The surface this nanobody covers on its target, a bacterial cupin domain-containing protein, is a stretch of strands bordered by loops, where lysines and arginines lie beside hydrophobic side chains. All structures and binding outcomes here come from computation rather than measurement.

Target sequence: METNPTERKSNNSTPLRPEGERDLDAPMVTMDLFSLKTQIKEEESYKNSDRNAITIFKSEGMRIVLVALHEGAEMKTHKAPGMISVQVLEGHISFKTDQKTADRTTGQMLVLHAGIPHSVIAKTESVFLLTLSLKTESN

Starting binder: QVQLVESGGGLVQPGRSLRLSCAASGYNFADSEMAWYRQAPGKQRELVASIDIYGATEYADSVKGRFTISRDNGKNTVYLQMNSLKPEDTAVYYCNVDGKKYWGQGTQVTVSS

Numbering is sequential along each chain, not by an antibody scheme. Each variant is made from and compared with the reference, the best design so far, initially the starting binder.

Predicted binding verdict, E33->Y, Y54->N and T57->F in the binder: worsened. In the reference, E33 in CDR1 forms salt bridges with target K58 and R63, Y54 in CDR2 rests against target M75 and L130, and T57 makes only glancing contact. The variant cannot be placed reliably. Losing both a charge and an aromatic ring at the interface is a plausible cause.

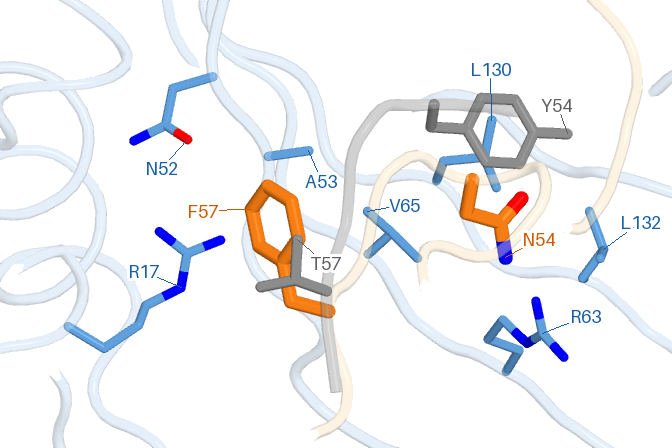
Y54->N and T57->F overlaid on the reference pose, with old side chains gray, new ones orange, and target residues including R17, V65 and L130 blue. Dashes in these pictures mark polar contacts in a single prediction; the text goes by what most predictions agree on, which may be fewer bonds.

The thing to know about T57->S is that it leaves the predicted interaction about the same. Threonine only grazes target N11, R17 and T55; serine keeps no lasting contact, and the pose shifts. Those light contacts seem to contribute little, and the reference stands.

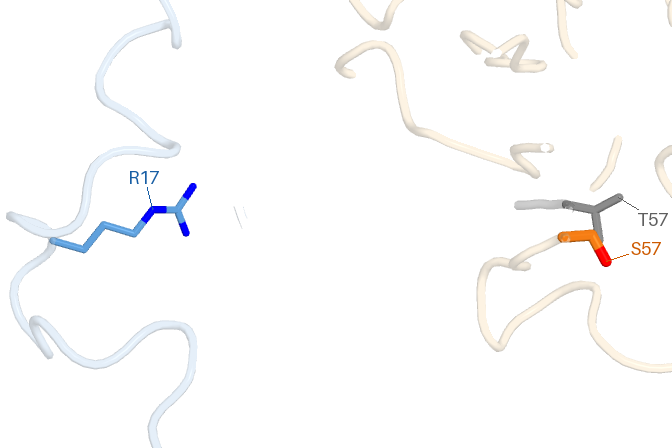
T57->S beside target R17.

Predicted affinity for the Y59->L variant stays about the same. The tyrosine has no stable target partner, whereas leucine meets target L16 in an altered pose. A new hydrophobic contact is not automatically a gain, and Y59 stays.

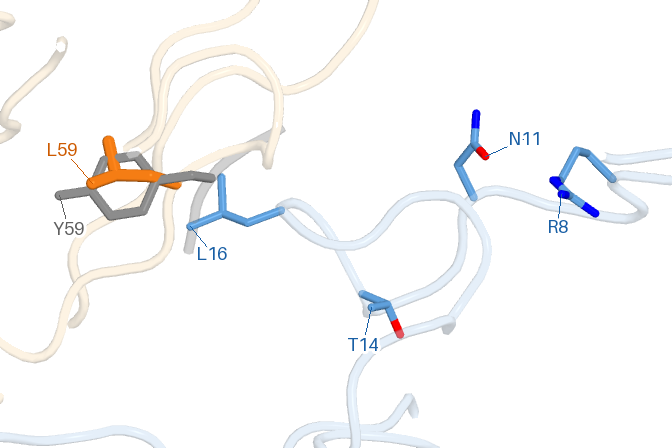
Y59->L with target R8, N11, T14 and L16.

For I53->S, Y54->I and E58->Q, the computed verdict is worse binding. In the reference, I53 leans on target H78, Y54 covers target M75 and L130, and E58 pairs with target K58. No dependable pose emerges. Smaller side chains and a neutralized acid may cost both packing and charge attraction.

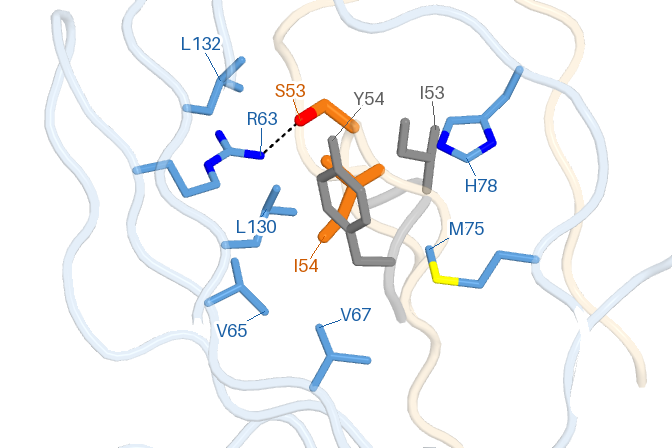
Y54->I and I53->S near target V65, M75, H78 and L130.

The thing to know about D52->E, Y54->F and A56->F is that together they weaken the predicted interaction. They lengthen the acid paired with target R63, remove the hydroxyl from the ring against target M75 and L130, and add bulk where alanine meets target A53. Crowding is possible, but the variant's placement is too uncertain to tell.

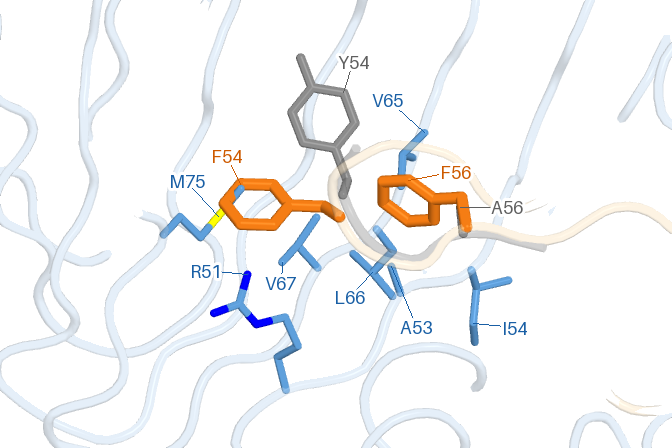
Y54->F and A56->F overlaid on the reference pose, near target R51, A53, V65 and M75.

Predicted affinity for the variant with I53->H and Y59->L goes down, and its pose is unresolved. Since Y59->L alone changes little, suspicion falls on histidine, whose polar ring may fit against target H78 less well than isoleucine does.

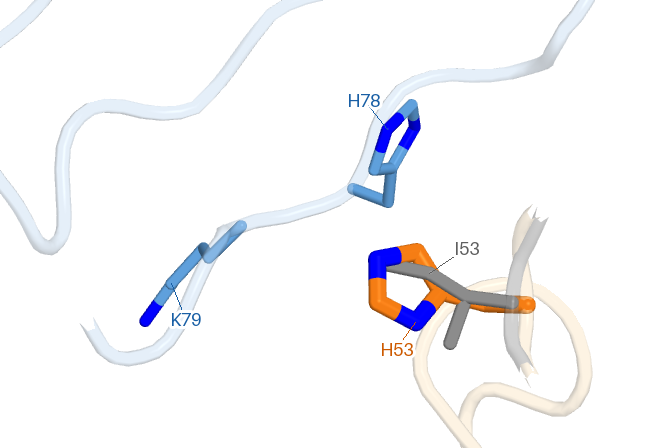
I53->H beside target H78 and K79.

Modelled binding verdict, N28->D, D31->S and G55->Y in the binder: improved. The pose adjusts, and where G55 merely brushes target A53, Y55 lies against target R51, an arginine whose flat end can suit an aromatic ring. S31 keeps the hydrogen bond that D31 makes to the backbone of target K79. D28 lightly touches that lysine, where N28 has no stable partner, and binder I53 gains packing against target A80. No single mutation can take the credit, and all three enter the new reference.

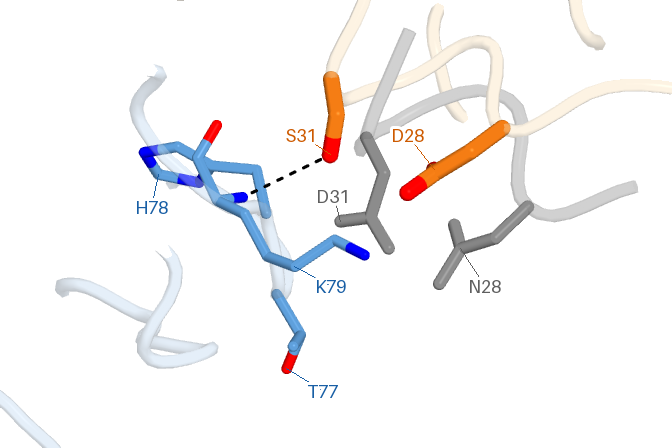
D31->S and N28->D with target T77, H78 and K79.

What matters about S31->W, D98->M and G99->V is that they greatly weaken the predicted interaction. Neither D98 nor G99, both in CDR3, holds the target steadily, while S31 bonds to the backbone of target K79. With no trustworthy pose, we can only infer that tryptophan is too bulky there or that CDR3 changes shape.

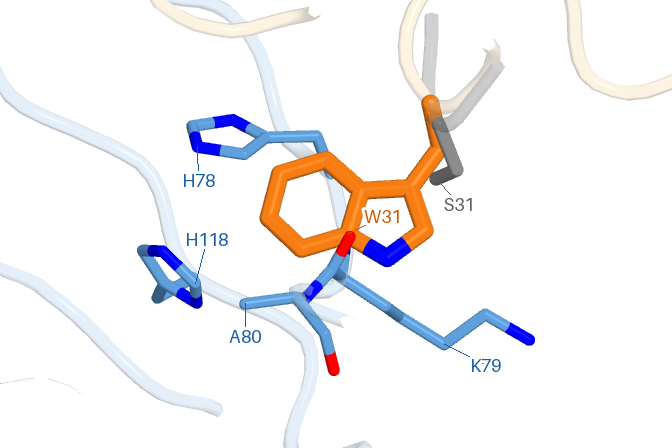
S31->W overlaid on the reference pose, near target H78, K79, A80 and H118.

Predicted affinity for the Y55->Q variant holds roughly steady. The binder shifts, and tyrosine's packing against target R51 gives way to faint contact with target R51 and A53. The ring therefore seems unnecessary for the earlier gain, though the reference keeps it.

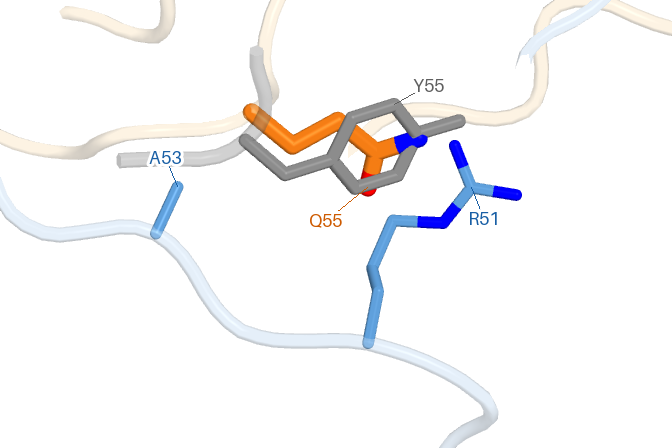
Y55->Q beside target R51 and A53.

For S31->D, D52->E and Y55->K, the computed verdict is far worse binding. The old residues meet the target at the K79 backbone, R63 and R51 respectively; the new ones cannot be located with confidence. Lysine may repel target R51, and the longer acid may misalign the bridge to target R63. Aspartate at binder position 31 is a less obvious suspect, since it makes the backbone bond in the starting design.

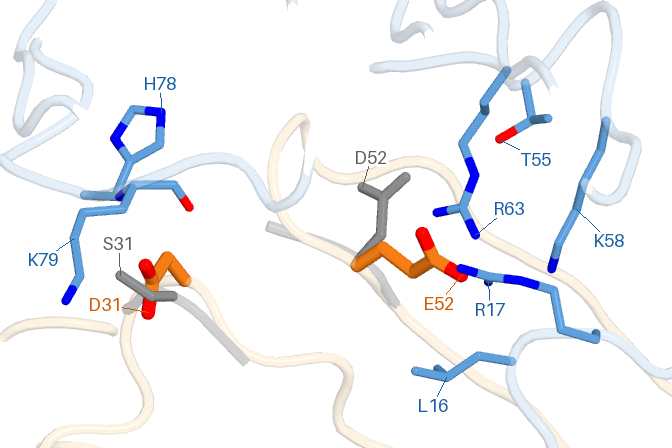
S31->D and D52->E overlaid on the reference pose, near target K58, R63, H78 and K79.

The thing to know about S31->G with D98->S is that the pair weakens the modelled interaction. No clear pose results. Glycine may loosen the loop where S31 bonds to target K79, although D98 could matter indirectly despite lacking a stable target contact.

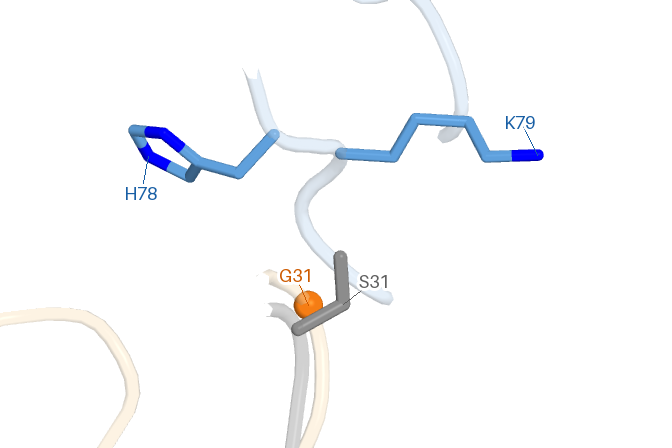
S31->G beside target H78 and K79.

Predicted affinity for the E33->D variant goes up. In the current reference E33 bridges only to target R63, and aspartate preserves that bridge as the pose moves. Being one methylene shorter, it may hold the same charge in place with less flexibility, though the contacts alone do not explain the gain. This variant becomes the reference.

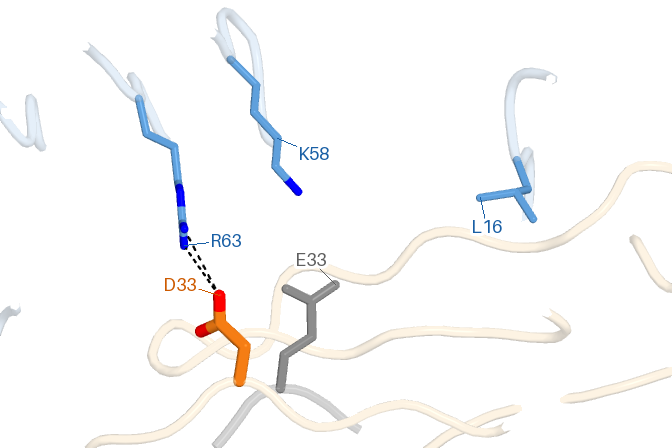
E33->D with target L16, K58 and R63.

Predicted binding verdict, D33->Y and G99->T in the binder: greatly worsened. The variant has no reliable placement, and neutral tyrosine cannot replace the salt bridge to target R63. Both variants with tyrosine here lose, suggesting that the acid matters, but neither isolates it. G99 has no lasting target contact, yet threonine could strain its loop.

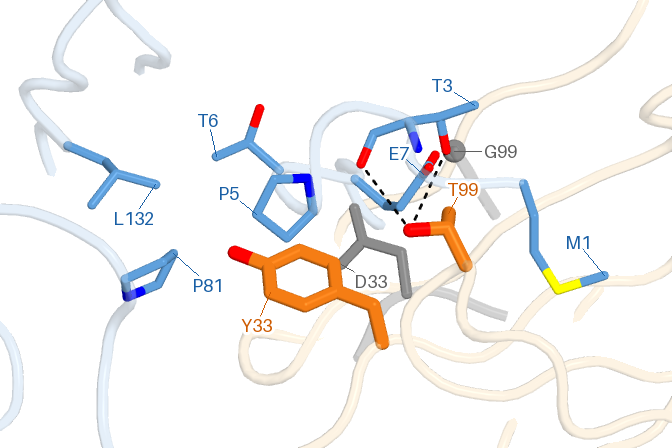
D33->Y and G99->T with target residues including P5, E7, P81 and L132.

What matters about S31->R, E58->D and Y59->V is that they sharply weaken the predicted interaction. In the reference, S31 both bonds to and nestles against target K79, E58 pairs with target K58, and Y59 now rests on target S13. The new pose is uncertain, but arginine brings positive charge toward a lysine, while the two shorter side chains may fail to reach their partners.

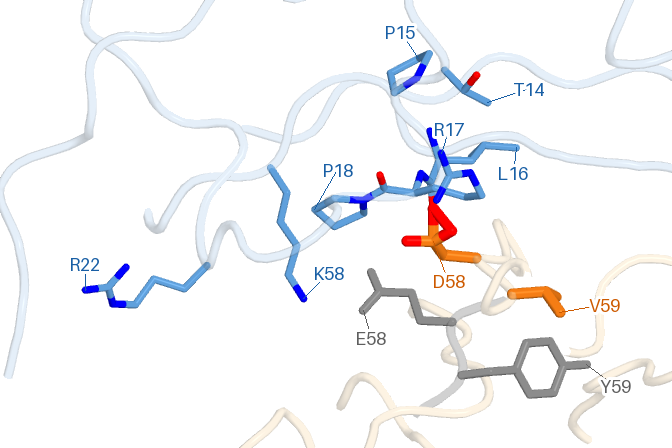
E58->D and Y59->V near target T14, L16, R17 and K58.

Predicted affinity for the A30->Y variant goes down. Alanine skims target T77 and H78, whereas tyrosine settles against target K76 in a shifted pose, and binder Y54 regains packing with target M75 that the reference has lost. These added contacts do not explain the decline.

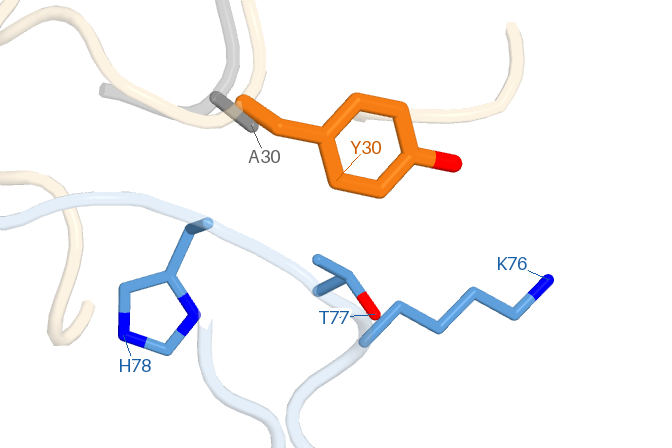
A30->Y with target K76, T77 and H78.

For I53->L and T57->P, the computed verdict is improved binding. Like isoleucine, L53 only brushes target H78, K79 and A80, but it trades a light touch on target P81 for one on R63. P57 grazes target N11, R17 and A53, where T57 now has no steady partner. Binder Y54 recovers its packing with target M75, while binder Y59 leaves target S13. Proline may stiffen CDR2, or leucine may fit it better; their effects are not separated, and both are kept.

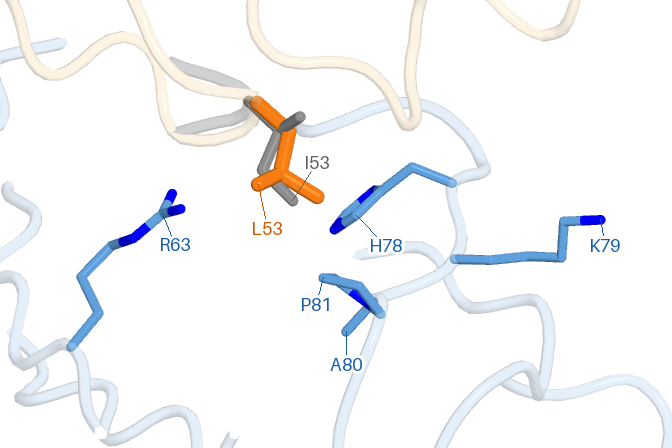
I53->L with target R63, H78, K79, A80 and P81.

This variant is the best overall, carrying N28->D, D31->S, E33->D, I53->L, G55->Y and T57->P. Its predicted binding is far better than that of the start, with moderate confidence in the modelled interface.

Final binder: QVQLVESGGGLVQPGRSLRLSCAASGYDFASSDMAWYRQAPGKQRELVASIDLYYAPEYADSVKGRFTISRDNGKNTVYLQMNSLKPEDTAVYYCNVDGKKYWGQGTQVTVSS

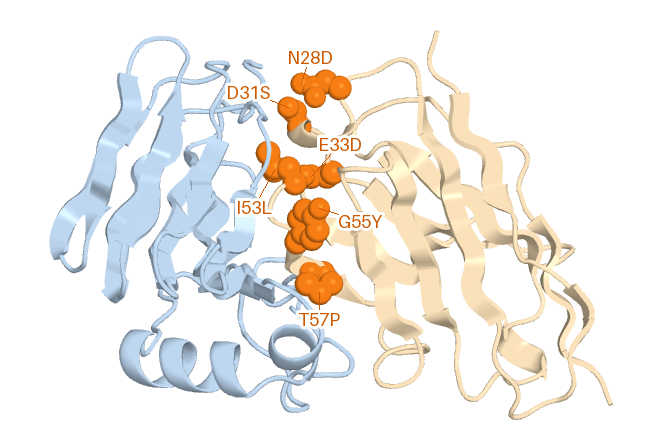
The final complex, with the target pale blue, the binder pale orange, and side chains that differ from the start as orange spheres.

The predictions favor a binder that meets this target's positive charges with acids: D33 and D52 for target R63, and E58 for target K58. Aspartate is preferred to glutamate at position 33. For packing, they favor Y54 against target V65, M75 and L130, and a small A56 against target A53. A small polar S31 suits the backbone of target K79, while position 55 accepts tyrosine or glutamine beside target R51, and L53 and P57 are favored as a pair. The framework contributes too, with D61 hydrogen-bonding to target N12, and K64 resting on that residue and bridging to target E19.

The predictions disfavor tyrosine at binder position 30. More tentatively, because the evidence comes from combined mutations, they argue against removing the bridging acids, lengthening D52, shortening E58, replacing Y54, putting bulk at 31 or 56, and placing positive charge opposite target R51 or K79.